The chemical problem at this site was one of mixed character. On the target, an allergen from Penicillium, aromatic rings lay among charged side chains and glycine-rich stretches, so a binder had to cover greasy surface without leaving buried polar groups unpaired.

The target sequence: MHILHFMGALIWFGIGCQGYRPRPCSESAPKWPRQDVFILPRMYLVTNPARFTPPSDRKTHPRNVGLPYGSNIIEVAADQANQYKYVVRFNGPAEGEDWSVVIWNKLGPDGIQSGWPGKACRRFTLAAGQTRFIAFDENSQGGWAAAPGTAIPLDPKGGYASTWGEFDFGSSVNHGWSGFDVSAIQAQNAGLEVQGMQICDVLTHICSAITRDASHVQNAYTWDLADVRGIGGNLAPGPVRLQVALDYAK

The starting nanobody: EVQLVESGGGVVQPGRSLRLSCAASGFTFSDHKMHWVRQAPGKGLEWIGNINDFRRKNYNPSLKSLVTISRDDSTNTLYLQMNSLRAEDTAIYYCARRKNPYFHHFQDENEFSWGKGTLVTVSS

Here is the predicted structure of the unmutated complex.
């Protein structure tokens, strides 16, 4: 029996009511007292129900990377997405060419390369107007990158160097809290184009967004903020429904 | 095994300059953001600044005019140049390696590897 009861973490910038003005947040800090109502039946991944796979010499990485590696991140059909606790909907650009999306676990299959940037465990394309749904298992942490065309730009070290989304779902070290952000840092460090991206949690309406070349930055990372924690969305324990807009303009 | 060894500390007169070094081994130095942190007697840790793997630098605003951080990736060495030293600059100076240079929103367990420090004493 795994205990998923975490106390709220204190690390993030935003406190208090998360989103809906019509609901009275004034009565008390919302316990997700109706989380059962909002939590769909959890479907365990066929191959890996929230297990850690660290090598013994990396004993400090309590992260879910799936068994087999990468099975903590799966594409699901739209009509089945509501059966998963942590789901991201990727929306392709409004118009124009196809975009490539790559998703990776922060911890690599060898347990050494934090971030494993450049070695995606999921890859797909999105045409204009297309959507795809990705489900994540508990305690999954990593990133995604997106760019127009068939390849994600790389920095000289082989890391993905386009606009990133960063995620941590049901984080063990953060007491079950989840988080996300848009980050331009890697593209900016490489001197490459910053793509537009918006991530919004549709349950709380918290968003993180960057337009092309970081011309507009909302609750998101640029290179000069690399040492600031908690920018983006900080979500109390419970279901997560993120919506990603690629080629975000406003 | 990751090792960070600071050197160049010692007793120095007020108003003088001092350059500290940190020799790194056991990892690919050129791939990592490196930090300087100090701890004055009886006080907590004070972040001085960092330099990333693209040589972009960030400094503690209160120290920015007094310090310069640099790195030499060919010798795996991090440097801290300190100018116009004052008695309040007396501290143990540590270098630190950030283990995950890529993710910024969330803090990892054991986010940093630390050196053992070098003592700088500024006194007449």
């Amino acid at each position: 029996m795994h205990i998923l009861h975490f106390m709220g973490a204190l690390i993030w910038f935003g406190i208090g009511c998360q989103g809906y003005r019509p609901r009275p947040c004034s009565e008390s800090a919302p316990k997700w007292p109706r989380q059962d109502v909002f939590i769909l039946p959890r479907m365990y991944l066929v191959t890996n129900p929230a297990r850690f796979t660290p090598p013994s010499d990396r004993k400090t990485h309590p992260r879910n990377v799936g068994l087999p590696y990468g099975s903590n991140i799966i594409e699901v059909a739209a009509d089945q997405a509501n059966q998963y606790k942590y789901v991201v909907r990727f929306n392709g650009p409004a118009e124009g060419e196809d975009w490539s999306v790559v998703i990776w676990n922060k911890l690599g299959p060898d347990g050494i390369q934090s971030g494993w940037p450049g070695k995606a465990c999921r890859r797909f394309t999105l045409a204009a107007g297309q959507t795809r749904f990705i489900a994540f298992d508990e305690n999954s942490q990593g990133g995604w990158a997106a760019a127009p065309g068939t390849a994600i730009p790389l920095d000289p070290k082989g890391g993905y160097a386009s606009t990133w989304g960063e995620f941590d779902f049901g984080s063990s070290v953060n007491h079950g809290w989840s988080g996300f952000d848009v980050s331009a840092i890697q593209a900016q460090n490489a001197g490459l184009e910053v793509q537009g991206m918006q991530i919004c949690d549709v349950l709380t309406h918290i968003c993180s967004a960057i337009t092309r070349d970081a011309s507009h930055v909302q609750n998101a990372y640029t290179w000069d903020l690399a040492d600031v924690r908690g920018i983006g969305g900080n979500l109390a324990p419970g279901p997560v429904r993120l919506q990603v807009a690629l080629d975000y303009a406003k | 095994e990751v090792q960070l060894v600071e050197s160049g500390g010692g007793v120095v007169q007020p108003g003088r300059s001092l350059r500290l070094s940190c020799a790194a081994s056991g990892f690919t130095f050129s791939d990592h953001k490196m930090h300087w942190v100090r701890q004055a007697p009886g006080k907590g840790l004070e972040w001085i600044g960092n330099i990333n793997d693209f040589r972009r630098k960030n400094y503690n605003p209160s120290l920015k005019s007094l310090v310069t951080i640099s790195r030499d990736d060919s010798t795996n060495t991090l440097y801290l140049q300190m100018n116009s030293l004052r008695a309040e600059d007396t501290a143990i100076y540590y270098c630190a390696r950030r283990k995950n240079p890529y993710f910024h929103h969330f803090q990892d367990e054991n986010e940093f590897s630390w050196g053992k420090g070098t003592l700088v004493t500024v006194s007449s």

Every structure and every change in binding came from a computational model, and none was measured. Numbering ran sequentially along each chain, with no antibody scheme.

At the start, the binder's CDR3 laid an aromatic run, Y102 to F106, across the site, with F103 against target W104 and W164. Binder K33 in CDR1 paired with target D227, and binder D53 in CDR2 with target K157.

The H104T and F106N design showed reduced predicted binding. In the parent, these CDR3 rings had rested on the target, H104 against I185, Y221 and A226, and F106 against F167, D168 and G179. Smaller polar side chains probably covered less surface, but the variant could not be placed reliably. Neither substitution was kept.

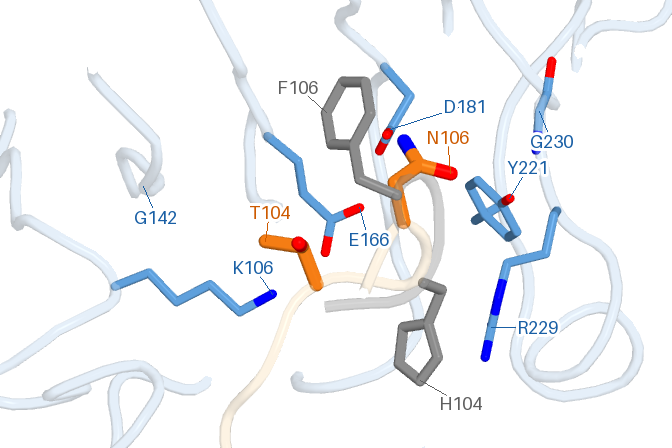
H104T and F106N overlaid on the parent's pose near target E166 and Y221, with old side chains gray, new ones orange and target residues blue. Dashes in these pictures mark polar contacts in a single prediction; the text follows the consensus of the predictions, so the two can differ.

With N58L and H105R included, the binder was predicted to outbind the parent. In CDR2, leucine settled against target W223 and D224, which asparagine had only grazed. In CDR3, arginine replaced histidine's hydrogen bond to target D181 with a salt bridge, and bonded to the backbone of target F180, I231 and G233. The pose shifted, pairing binder D31 with target K157 and binder R98 with target D227. Either substitution could have been responsible, and both went forward.

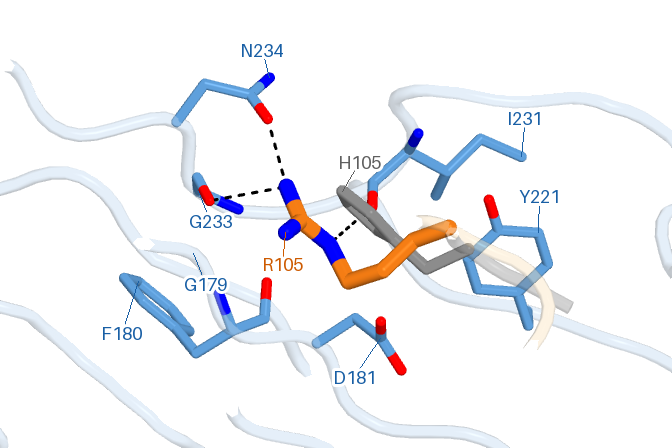
H105R among target F180, D181, I231 and G233.

What happened to predicted binding with D108E was that it stayed about level. The longer CDR3 acid kept its salt bridge to target K106 and traded contact with H61 for a bridge to R63. That was apparently an even exchange, and the parent stood.

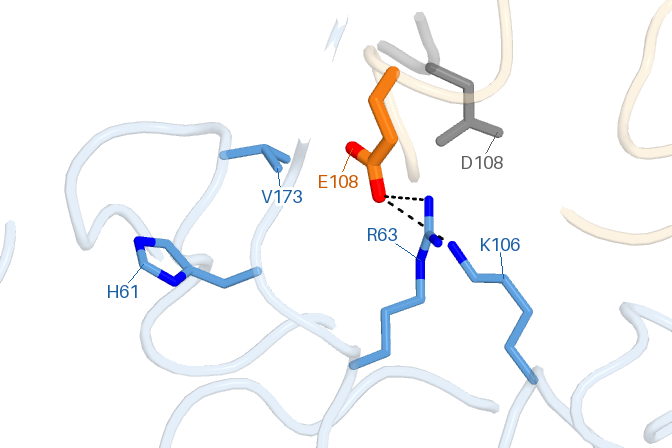
D108E beside target H61, R63 and K106.

Next came the binder carrying N52V, which fell far below the parent in predicted binding. This CDR2 asparagine had hydrogen-bonded to target N189, something valine's side chain cannot do. That was the likely cost, though no trustworthy pose emerged, and asparagine stayed.

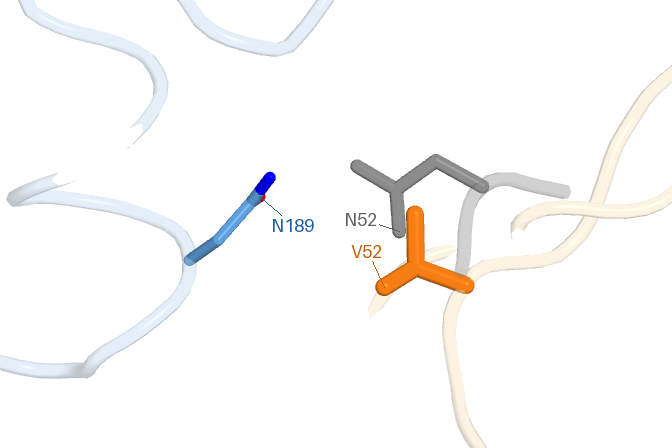
N52V next to target N189.

With L58N and F112Y in place, modelled binding was far weaker than the parent's. Asparagine gave up leucine's fit against target W223 and D224, while in CDR3 the tyrosine lost phenylalanine's contact with target M43. Uncovering the tryptophan plausibly hurt, but the effects were not separated, and both substitutions were dropped.

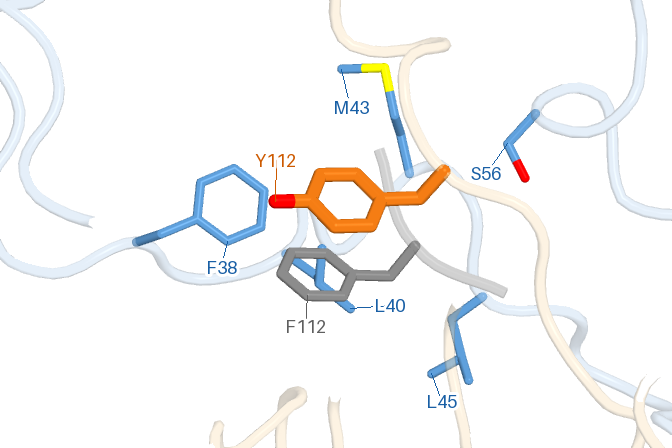
F112Y near target L40, M43 and L45.

The R56A and R97K design showed sharply reduced predicted binding and was set aside. In CDR2, alanine still touched target W223 but lost arginine's hydrogen bond to the Q188 backbone and its contact with N189. Binder N52 also let go of target N189. Position 97 had no lasting target contact either way, which pointed toward R56A without excluding an indirect effect on CDR3.

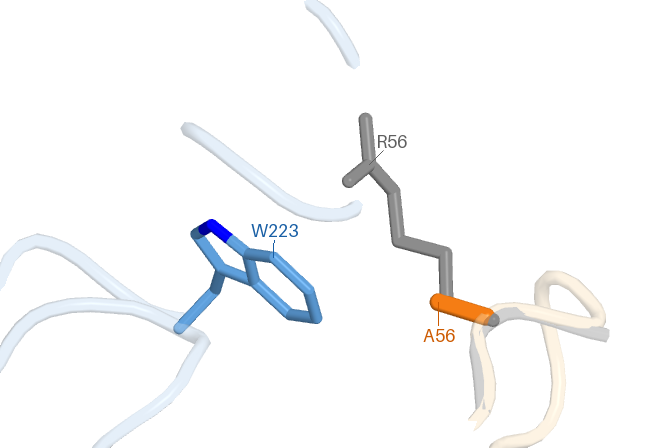
R56A beside target W223, with the parent overlaid on the new pose.

With K57I and F106R included, the binder was expected to track the parent closely. CDR2 position 57 only brushed target W223, before and after. At binder position 106, a salt bridge to target D168 replaced the ring's packing, perhaps compensating for it. The parent was retained.

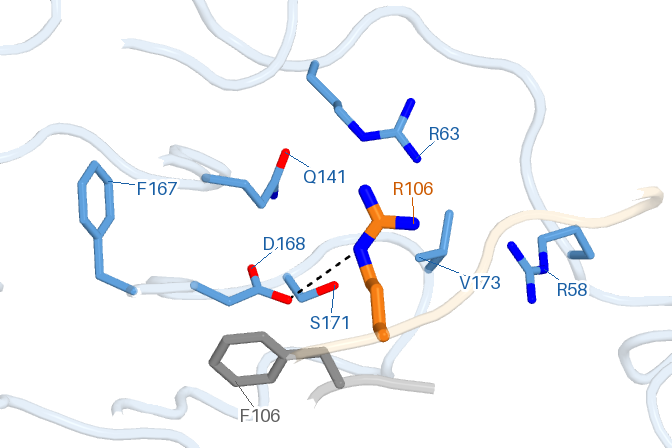
F106R near target Q141, F167 and D168.

What happened with N100E and Y102R was that predicted binding went up. In CDR3, N100 had hardly reached target K106, whereas glutamate made a salt bridge to it and a hydrogen bond to S114. Binder position 102 exchanged contact with target W116 for W164 and gained a backbone hydrogen bond to Q186. Matching the lysine's charge may have helped, although the substitutions arrived together and binder R98 lost its bridge to target D227. Both joined the parent.

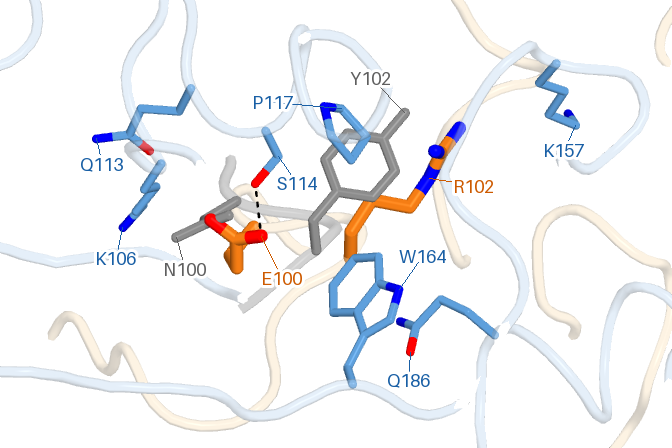
N100E and Y102R among target K106, S114, W164 and Q186.

Then came the binder carrying D53E and L58V, which was predicted to underperform the parent by a wide margin. Both CDR2 substitutions preserved chemical class but altered reach, lengthening the acid paired with target K157 and shortening the side chain against target W223. Reach may have mattered, but without a dependable pose that remained a guess. Neither was kept.

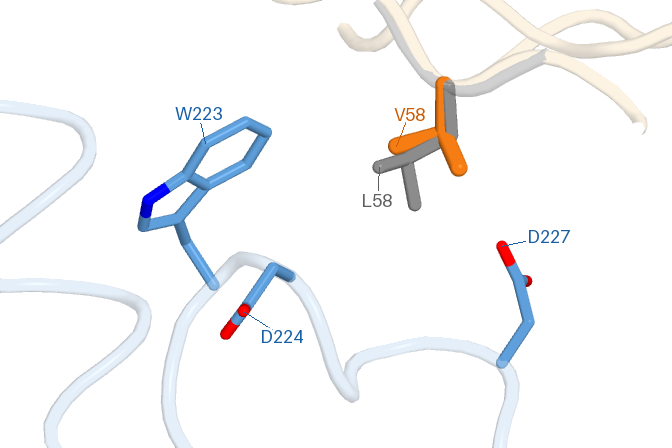
L58V overlaid on the parent's pose near target W223, D224 and D227.

With R56N in place, predicted binding was weaker than the parent's. Asparagine still lay against target W223 and formed a hydrogen bond to N189, but the bond to the Q188 backbone was gone. This single substitution suggested that arginine's long reach was useful, and R56 stayed.

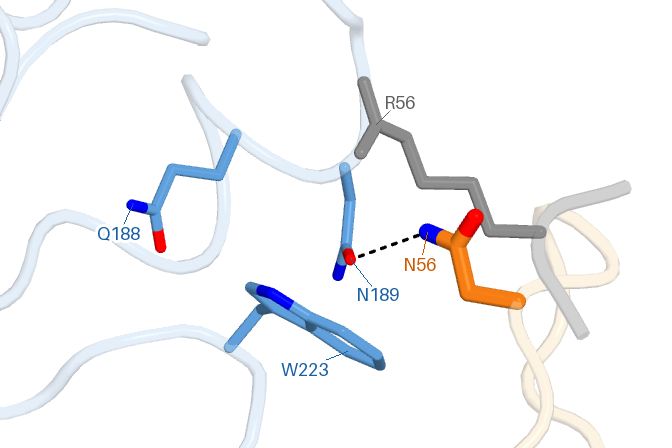
R56N beside target Q188, N189 and W223.

The N52L and D108Q design showed greatly reduced predicted binding and was discarded. It found no convincing placement. Binder D108 had no steady partner in this parent, so suspicion fell on removing N52's hydrogen bond to target N189, as with valine earlier.

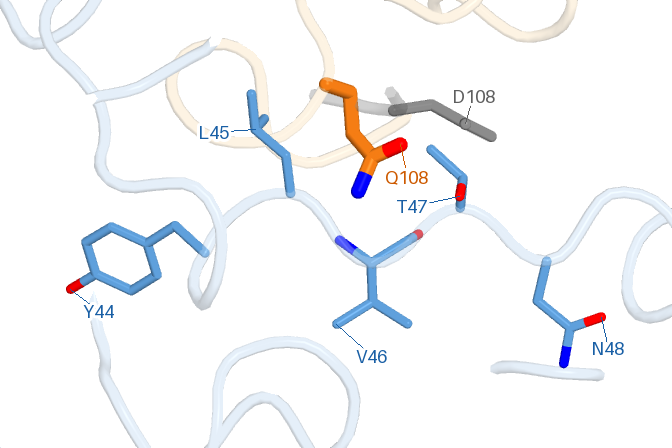
D108Q overlaid on the parent's pose near target Y44, L45 and T47.

With R98Q and E109W included, the binder was expected to trail the parent badly. In CDR3, position 98 remained marginal to target D227, and the new tryptophan met target P55. But as the pose moved, binder N52, F54 and L58 lost contacts with target N189, K157 and W223, respectively. The new packing apparently could not repay a loosened CDR2, and the parent stood.

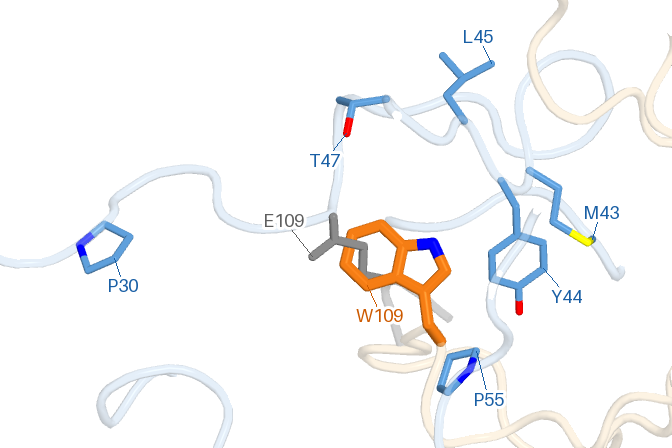
E109W near target M43, Y44 and P55.

What happened to modelled binding with F112Y alone was that it rose. Phenylalanine had no stable contact in this parent, and tyrosine merely skimmed target D227 in a shifted pose, so the contacts did not explain the gain. Y112 went forward. The result also made L58N the likelier culprit in their earlier pairing, although the parent had changed since.

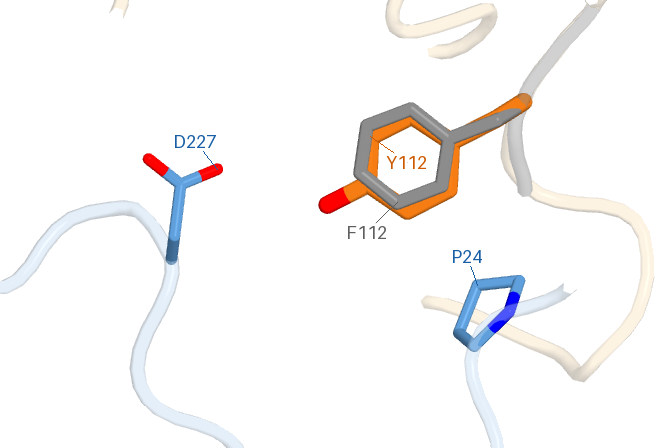
F112Y near target P24 and D227, with the parent overlaid on the new pose.

The binder carrying H104R and E109D underperformed the parent in predicted binding. Arginine kept the backbone hydrogen bond to target E166 but lost histidine's contact with I185, and binder F103 came off target G143. Binder D109 gained a salt bridge to target K106, which seemingly did not offset the poorer fit. Both substitutions were dropped.

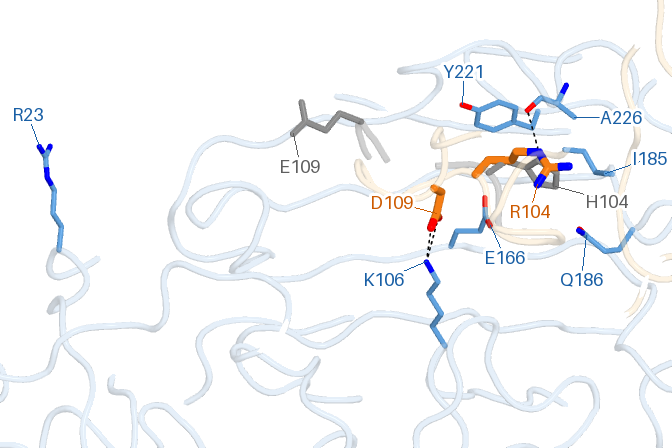
H104R and E109D among target K106, E166, I185 and Y221.

With P101N and H104I in place, computed binding was weaker than the parent's. Isoleucine preserved histidine's contacts, and proline had only grazed target Q113, so the contacts offered little explanation. Proline's rigidity or histidine's flat ring may have helped shape CDR3, and both were retained.

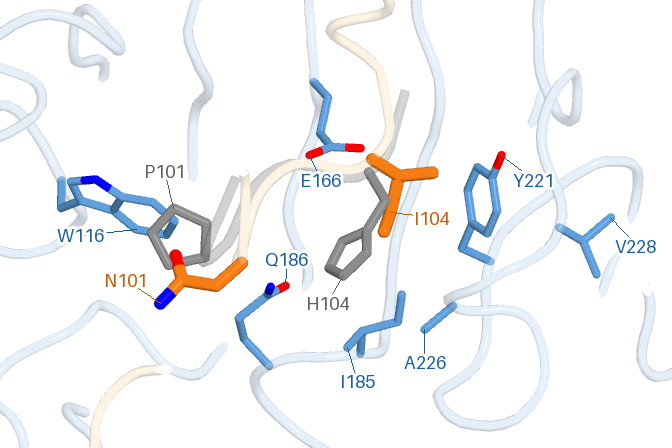
P101N and H104I near target W116, I185, Y221 and A226.

The F54S and H104L design showed much weaker predicted binding and was not adopted. Serine removed a CDR2 ring that had covered target D155, K157 and N189, while leucine replaced the ring beside target Y221. Either loss could have mattered, and no reliable pose was available to tell them apart.

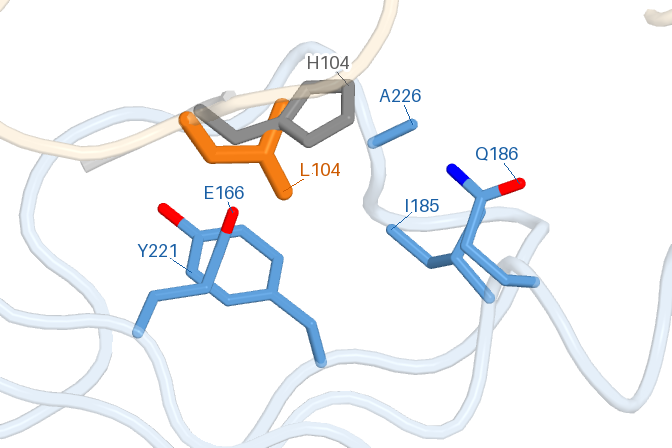
H104L among target E166, I185, Y221 and A226.

With E100N and D108E included, the binder was predicted to fall short of the parent. Asparagine surrendered the salt bridge to target K106, while binder E108 reached target R63 and Q113. Since D108E alone had been about neutral in an earlier parent, losing the charge at position 100 was the likelier cause. Neither went forward.

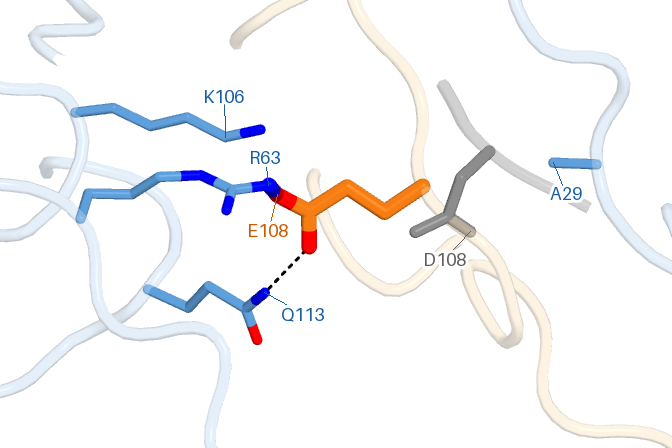
D108E near target R63, K106 and Q113.

The best design therefore carried N58L, N100E, Y102R, H105R and F112Y. Its predicted binding was far better than the starting nanobody's, with moderate confidence in the modelled interface.

Its sequence: EVQLVESGGGVVQPGRSLRLSCAASGFTFSDHKMHWVRQAPGKGLEWIGNINDFRRKLYNPSLKSLVTISRDDSTNTLYLQMNSLRAEDTAIYYCARRKEPRFHRFQDENEYSWGKGTLVTVSS

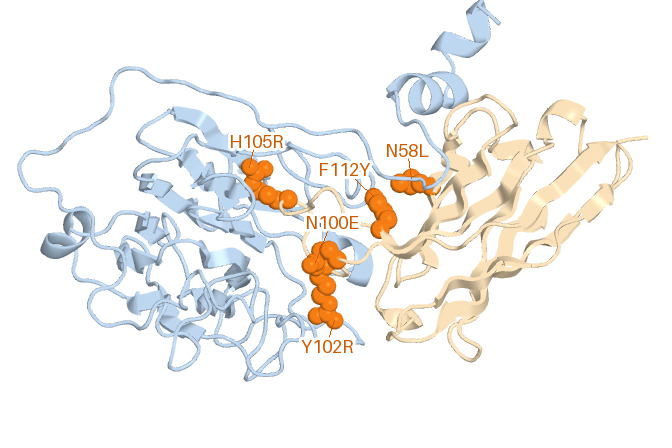
The whole final complex, with the target pale blue, the binder pale orange and the substituted side chains as orange spheres.

What the predictions favored was an interface shared between CDR2 and CDR3, supported by binder K33 pairing with target D227. In CDR2, that meant asparagine at 52 for target N189, a long donor at 56 for the Q188 backbone, and probably aspartate at 53 for K157, a ring at 54 and leucine at 58 against W223.

In CDR3, they favored an acid at 100 facing target K106, arginine at 102 against W164, and arginine at 105 bonding to backbone groups, though each arrived in a paired substitution. Tyrosine was preferred at 112 for unclear reasons. Binder F103 sat among target tryptophans and was never varied, and every design replacing H104 fared worse, always alongside another substitution. The things to avoid were hydrophobic side chains at 52, shorter ones at 56 or 58, and new peripheral contacts that came with a loosened CDR2.